# Fitting a helical minibinder to the loops of a lectin domain

How can a helix grip a surface where greasy and charged side chains sit side by side? The target, a SUEL-type lectin domain-containing protein from Brassicaceae, poses this problem at a site made mostly of loops. Methionine, proline and leucine offer nonpolar surface to cover, while nearby lysines and carboxylates need water or a polar partner.

Target sequence: MDVPLHGHGKRILSGSTRSPRSDSGANGYTVCADTSEVQGKMMPPDFDCQQGDVISAIKFADYGQATGACGTYKRGKCGGRNTLNIVKKRCLGKGKCELLAPGKIFGPTNCKGTIRLVIEATCKKT

Starting binder, 84 residues: LHINLEPGDEQLSILLEYSVDEIREYLRAESVDPDEFLAFLADLYIFAMENVSDEKDRDRIRRKFRELKEMAEEYKEEVRRLRQ

A model of the two together, with the target as the first chain:
Amino acid sequence: MDVPLHGHGKRILSGSTRSPRSDSGANGYTVCADTSEVQGKMMPPDFDCQQGDVISAIKFADYGQATGACGTYKRGKCGGRNTLNIVKKRCLGKGKCELLAPGKIFGPTNCKGTIRLVIEATCKKT
Amino acid sequence: LHINLEPGDEQLSILLEYSVDEIREYLRAESVDPDEFLAFLADLYIFAMENVSDEKDRDRIRRKFRELKEMAEEYKEEVRRLRQ
């Protein structure tokens, strides 16, 4: 389905693939993590800020069947009930965020089919 | 080079020792199922991060697995195109 509006080398699943802004970045920059189950297994999301920066906000987080891409995520009809708060608690103020075993961390869903974990966060220089 | 797709210390050592390009060529040569390899990577990453406490070693593992996941997804697309 992916029309290469941005060449294959522009991946959003690694939050650090979003370009840092020039020195005008008082509000920070966006990083995204976007990973789906493959054969019932999910690679933990790997998003981190540039060296020295910290995660200053979580704009969106969903463990379910969200649609869209970085900047345009929308929640689907099923998913974990507390994903945003869990990500905020574990990740705010840190340079990187470890979310090993997402199924255990985010709890059960009412989803049928493949689970997708998406996180859109802001990094900010400290 | 042979990679048993069962998570363990041996597999972690192999993935850290060999370059991403060498692993890519292994996948091609053995016609490894991309989804099976991606699922293996997920399990192995969790195994590694549960058993490695040194932060510099954990950072090395994170960077390597980021690269491996990106390569494996490219390989998956390559396999898909060849089936068309």
């Amino acid at each position: 389905m992916d029309v290469p509006l941005h060449g294959h080398g522009k991946r959003i699943l690694s939050g650090s693939t979003r370009s840092p802004r020039s020195d005008s970045g008082a509000n920070g920059y966006t990083v995204c993590a976007d990973t789906s189950e493959v054969q019932g297994k999910m690679m933990p999301p790997d998003f981190d800020c540039q060296q020295g920066d910290v995660i200053s906000a979580i704009k969106f987080a969903d463990y379910g069947q969200a649609t869209g891409a970085c900047g345009t995520y929308k929640r689907g009809k099923c998913g974990g009930r507390n994903t945003l708060n869990i990500v905020k608690k574990r990740c705010l103020g840190k340079g990187k965020c470890e979310l090993l075993a997402p199924g255990k961390i985010f709890g059960p869903t009412n989803c049928k089919g493949t689970i997708r974990l998406v996180i859109e966060a802001t990094c900010k220089k400290t | 080079l042979h990679i048993n797709l069962e998570p363990g210390d041996e597999q972690l050592s192999i993935l850290l020792e060999y370059s991403v390009d060498e692993i890519r060529e292994y996948l091609r040569a053995e016609s490894v199922d991309p989804d099976e390899f991606l699922a293996f990577l997920a399990d192995l990453y969790i195994f590694a991060m549960e058993n490695v406490s040194d932060e510099k070693d954990r950072d090395r593992i994170r960077r390597k697995f980021r690269e491996l996941k990106e390569m494996a997804e490219e390989y998956k697309e390559e396999v898909r195109r060849l089936r068309q």

Nothing here is measured: every structure and every effect on binding comes from a model.

At the start, the binder's helix 3 lies along the target's Val38 to Pro44 and reaches target Leu100. Helix 4 touches target Met43 and forms salt bridges with target Asp46, Asp48, Lys96 and Glu98. Each mutant is made from the current lead, initially this starting binder, and compared with it. Mutations arrive in groups, so their individual effects can only be inferred.

## D33E, E36V and I46W

The binder's Asp33 and Glu36 graze target Gln39, and Ile46 rests on target Pro44. This mutant is predicted to underperform the current lead and is dropped.

Glu33 has no steady contact, and Val36 still grazes Gln39. Trp46 lies on target Leu100 and Ala101 instead of Pro44, the pose shifts, and binder Tyr45 loses target Met43. The indole may be too large for the space beside the proline.

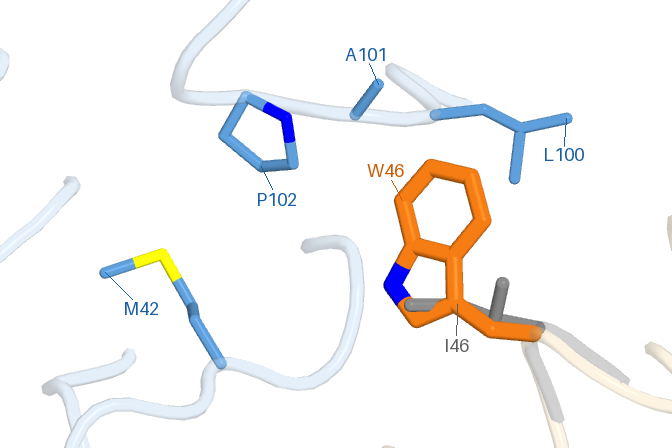
I46W near target Met42, Leu100, Ala101 and Pro102, with the old binder laid onto the new pose; old side chains are gray, new ones orange and target residues blue. Here and below, any dashes link polar atoms that lie close in one sampled model; the text goes by what most predictions agree on, which may be fewer bonds.

## D9S, L41I and D43Q

On the binder, Asp9 has no steady target contact, Leu41 brushes target Met43, and Asp43 leans on target Lys41 and forms a salt bridge with it. The predicted hold on the target is tighter, and this mutant becomes the current lead.

Ser9 and Ile41 behave like their predecessors. Gln43 stays against the lysine without the salt bridge, and in the shifted pose binder Tyr45 loses target Leu100. The contacts do not explain the gain, but that charge pair appears dispensable.

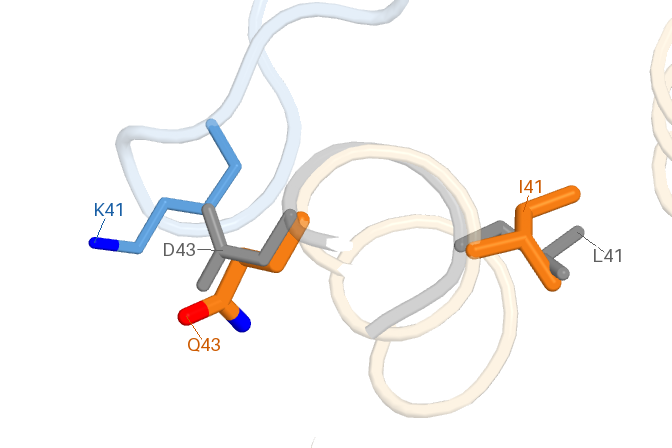
D43Q and L41I, shown with target Lys41.

## D33E, A42F and E74A

The binder's Asp33 skims target Gln39, Ala42 sits against target Met43, and Glu74 has no steady contact. In the model, this mutant engages the target less strongly than the current lead, which stays.

Glu33 and Ala74 make no steady contact. Phe42 spreads over target Val38, Lys41, Met42 and Met43, but the pose shifts and binder Phe65 loses Met43. A ring in place of a methyl group may prop the surfaces apart.

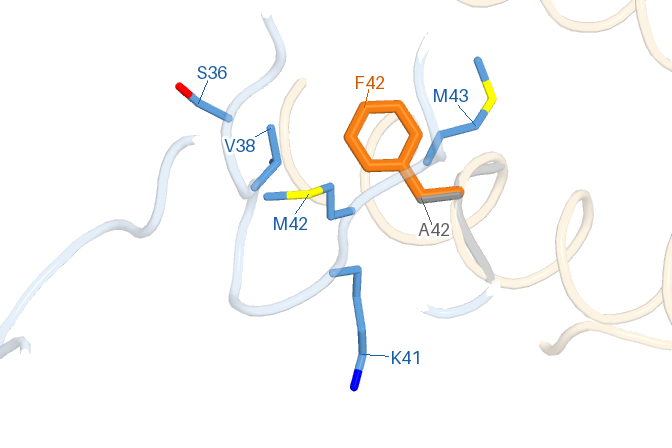
A42F among target Val38, Lys41, Met42 and Met43, with the old binder laid onto the new pose.

## I41F and D59N

The binder's Ile41 only brushes target Met43, while Asp59 forms a salt bridge with target Lys96. The pair of mutations is predicted to be a large setback and is discarded.

Phe41 now presses on Met43, but the pose moves and binder Phe65 loses that methionine. Asn59 offers Lys96 only a neutral hydrogen bond. Crowding, the lost charge or both could be responsible.

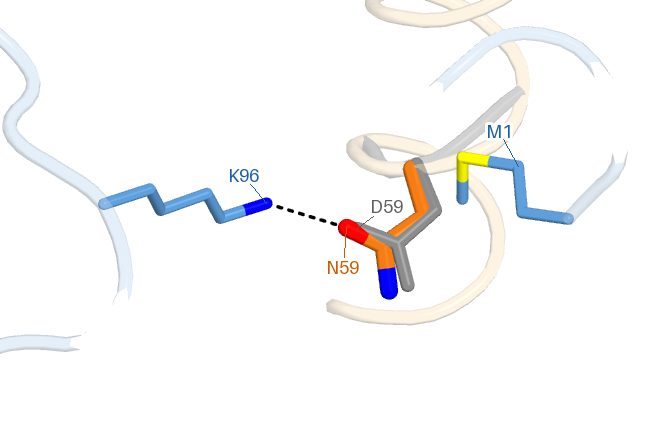
D59N and target Lys96, with the old binder laid onto the new pose.

## E36L, Y45W and R62E

Binder Glu36 grazes target Gln39, and Tyr45 covers target Met43 and Pro44. Binder Arg62 pairs with target Glu98 while lying against the like-charged Lys96. The mutant is predicted to fall far below the current lead and is dropped.

The model cannot place it reliably, so new contacts are unknown. Glu62 would face Glu98 with the same charge, and Trp45 may crowd the loop.

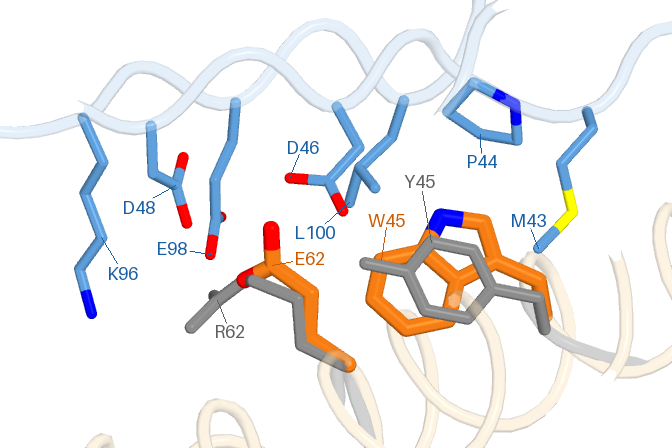
R62E and Y45W laid onto the lead's pose, near target Met43, Pro44, Lys96 and Glu98.

## Y45I and F65Y

Both of these binder rings touch target Met43, and Tyr45 also reaches target Pro44. The computed hold is far looser, so the lead is unchanged.

No dependable pose emerges. Short, branched isoleucine may not reach across the loop, and the hydroxyl of Tyr65 may lack a partner.

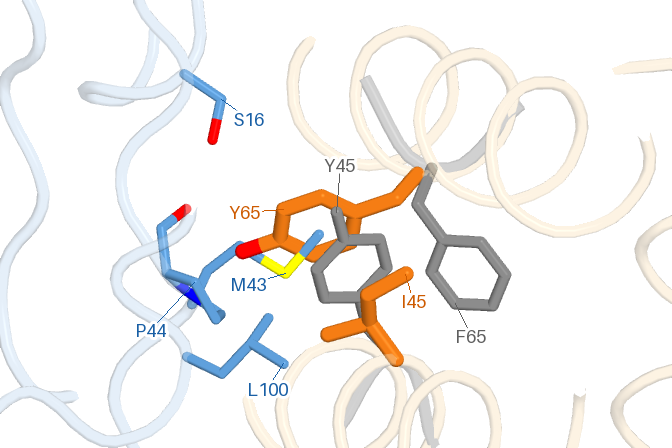
Y45I and F65Y laid onto the lead's pose, near target Met43, Pro44 and Leu100.

## E36A and Y45R

Binder Glu36 has only a glancing contact with target Gln39, whereas Tyr45 lies on target Met43 and Pro44. This mutant is predicted to engage much less strongly than the current lead and is set aside.

Its placement is uncertain. Given how little Glu36 touches, Arg45 is the likelier cause, perhaps because its broad guanidinium group fits poorly against the loop.

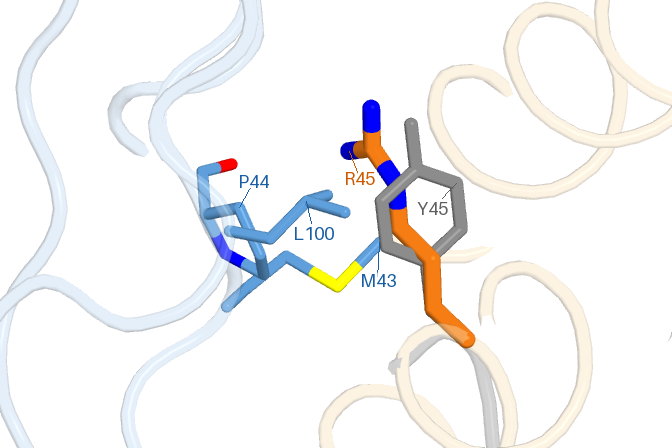
Y45R laid onto the lead's pose, with target Met43, Pro44 and Leu100.

## I41A, E55Y and E73L

Binder Ile41 and Glu55 lightly touch target Met43 and Lys96, respectively, and Glu73 rests on target Ser14. The model marks this combination as a major setback, and it is not kept.

Ala41 and Tyr55 remain marginal, and Leu73 loses the serine. The pose shifts, giving binder Arg62 a salt bridge to target Asp46. These contacts hardly explain so large a drop, though removing an acid near Lys96 may contribute.

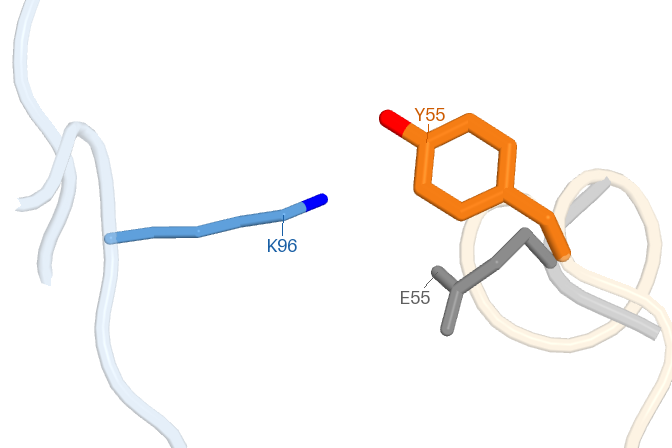
E55Y beside target Lys96, with the old binder laid onto the new pose.

## E22K, Y45K and I46V

Binder Glu22 has no steady target contact, Tyr45 covers target Met43 and Pro44, and Ile46 also meets Pro44. This mutant is predicted to outperform the current lead and replaces it.

Lys45 keeps the contacts with Met43 and Pro44, adding a hydrogen bond to the Pro44 backbone and a salt bridge with target Asp46. Val46 stays on the proline, and Lys22 makes no steady contact. Binder Ile41 settles onto Met43, and Ala42 onto target Lys41.

Lysine plausibly suits this mixed surface because its methylene chain covers nonpolar atoms while its amine reaches polar ones. Charge alone seems insufficient, given the Arg45 mutant; shape, or the smaller neighbor Val46, may matter too.

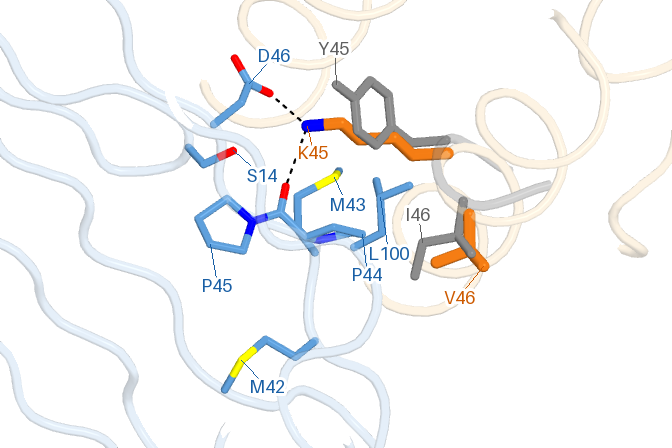
Y45K and I46V with target Met43, Pro44, Pro45, Asp46 and Leu100.

## V46I, M49Q and E70L

Binder Val46 touches target Pro44, Met49 lies on target Leu100, and Glu70 has no steady contact. The predicted grip is much looser, and the lead stands.

The model finds no convincing arrangement. Ile46 was tolerated in earlier leads, although beside Tyr45, so suspicion falls more on Gln49, which would put a polar amide against the leucine.

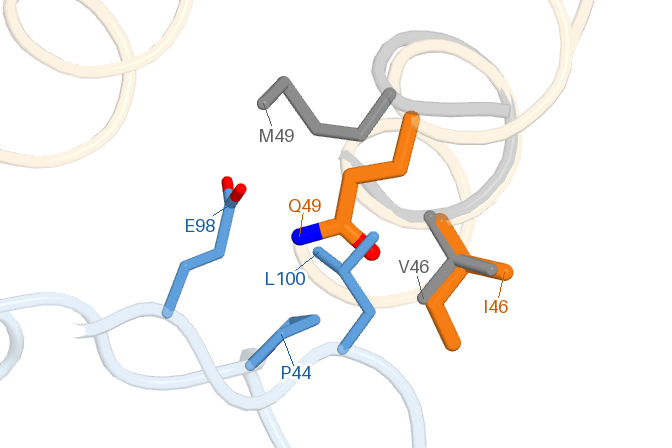
V46I and M49Q laid onto the lead's pose, near target Pro44, Glu98 and Leu100.

## E36N and K69Q

Binder Glu36 skims target Gln39, and Lys69 lies against target Met43. This mutant is expected to engage about as strongly as the current lead, which is retained.

Asn36 hydrogen-bonds to Gln39, and Gln69 keeps the methionine contact. An exposed hydrogen bond often gains little because it replaces one to water, and position 69 seems not to need its charge.

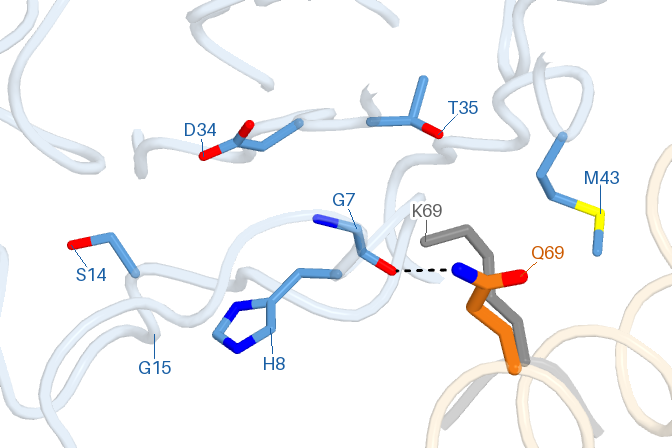
K69Q near target Ser14, Thr35 and Met43.

## A39S, E55R and R66M

Binder Ala39 sits against target Lys41, and Glu55 brushes target Lys96. Binder Arg66 touches target Leu13 and pairs with target Asp46. Together the mutations are a severe predicted setback and are dropped.

No trustworthy pose results. Met66 cannot form the salt bridge, and Arg55 would bring positive charge toward Lys96; either could be costly.

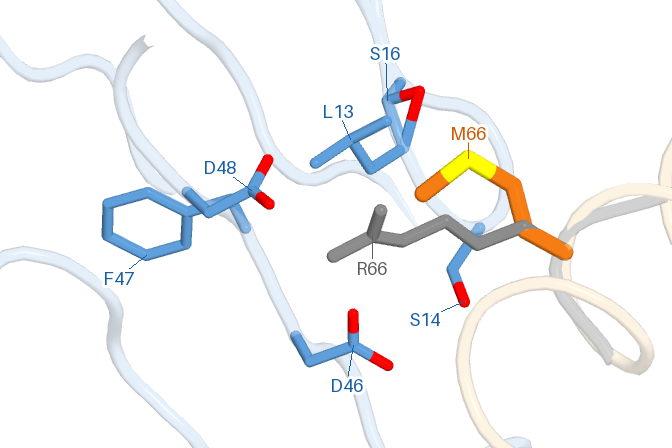
R66M laid onto the lead's pose, near target Leu13, Asp46 and Asp48.

## I41L and M49L

Binder Ile41 rests on target Met43, and Met49 on target Leu100. The mutant is predicted to outperform the current lead and takes its place.

Both leucines keep the same partners, so the contacts leave the gain unexplained. Leucine favors helices more than isoleucine and is less flexible than methionine, which could steady helix 3. Position 41 is now back to its starting residue.

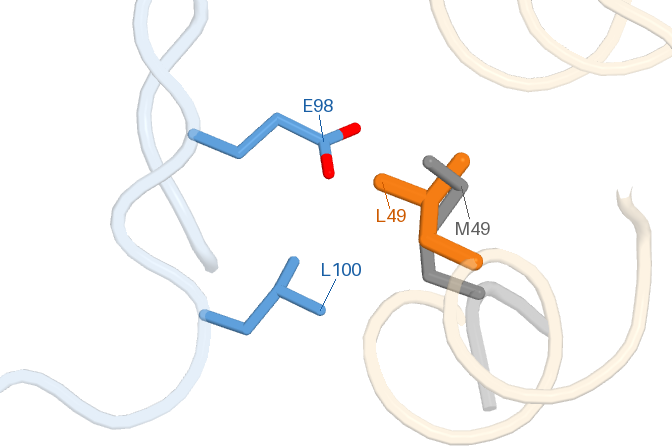
M49L beside target Glu98 and Leu100.

## L38F, Q43G and R62Q

Binder Leu38 meets target Val38, Gln43 leans on target Lys41, and Arg62 pairs with target Glu98 close to Lys96. The modelled hold is far looser, so the lead remains.

The binder's position is unresolved. Gln62 gives up the charge pair, glycine tends to destabilize a helix, and Phe38 adds bulk, so the blame cannot be assigned.

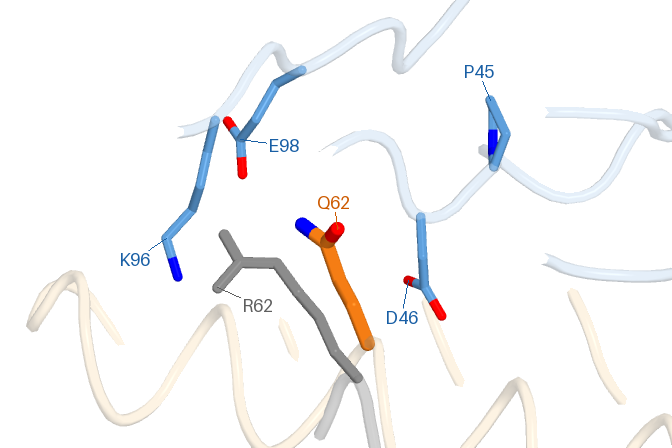
R62Q laid onto the lead's pose, near target Asp46, Lys96 and Glu98.

## D33I, R58D and D59K

Binder Asp33 grazes target Gln39, while Arg58 and Asp59 form salt bridges with target Glu98 and Lys96, respectively. This mutant is predicted to engage far less strongly than the current lead and is discarded.

It has no reliable pose. The helix keeps its net charge, but each reversed residue would face a like charge, suggesting that the placement of charges matters.

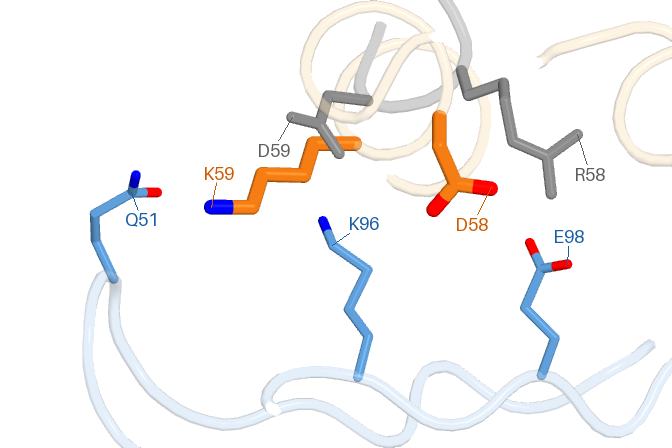
D59K and R58D laid onto the lead's pose, with target Lys96 and Glu98.

## K45Q, E50W and R62Y

Binder Lys45 spans target Met43, Pro44 and Asp46, Glu50 skims target Leu100, and Arg62 pairs with target Glu98. This set is likely a large setback, by the model's estimate, and is not kept.

Again the complex cannot be placed with confidence. Neither Gln45 nor Tyr62 can form a salt bridge, which probably matters, and Trp50 may add crowding.

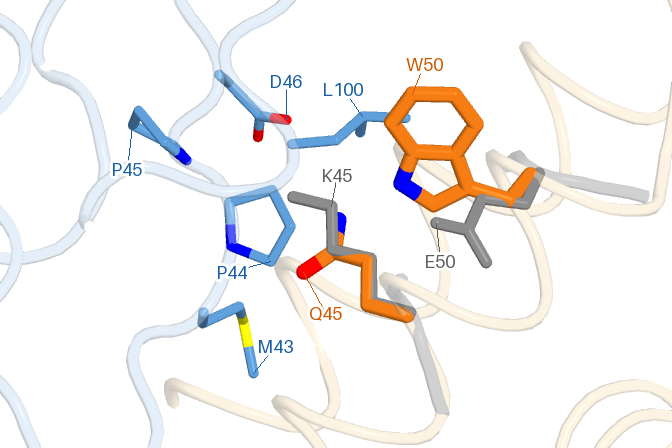
E50W and K45Q laid onto the lead's pose, near target Met43, Pro44, Asp46 and Leu100.

## What this target wants from a binder

The best design is the lead produced by I41L and M49L. It differs from the start by D9S, E22K, D43Q, Y45K, I46V and M49L, and it is predicted to bind far better, with a confidently modelled interface.

Final sequence: LHINLEPGSEQLSILLEYSVDKIREYLRAESVDPDEFLAFLAQLKVFALENVSDEKDRDRIRRKFRELKEMAEEYKEEVRRLRQ

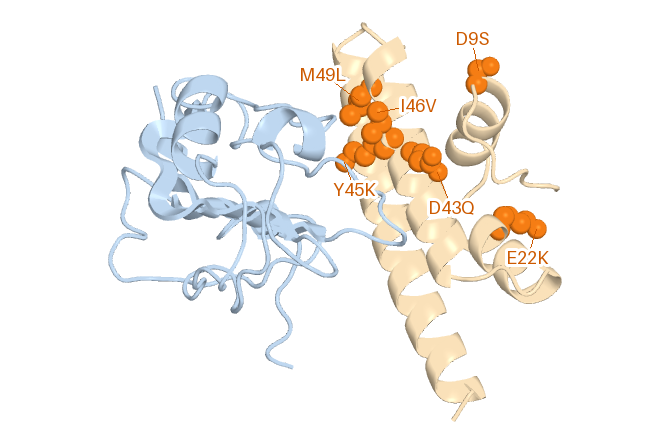
The final complex, with the target pale blue, the binder pale orange and side chains that differ from the start as orange spheres.

On helix 3, the predictions favor modest nonpolar side chains: alanines at 39 and 42 against the target's Lys41 to Met43 stretch, Leu38 on target Val38, Leu41 on target Met43, Val46 on target Pro44 and Leu49 on target Leu100. Neutral glutamine serves at 43. At 45 they favor lysine, which both covers the loop and reaches target Asp46.

On helix 4, they favor matched charges: acids at 55 and 59 for target Lys96, arginines at 58 and 62 for target Glu98, and Arg66 for target Asp46. Position 69 accepts lysine or glutamine against target Met43.

The predictions disfavor mutants that remove or reverse those charges, put large rings at 38, 41, 42 or 46, or place an amide against target Leu100. Each warning rests on grouped mutations, but together they suggest that a close fit and well-placed charges count for more here than added bulk.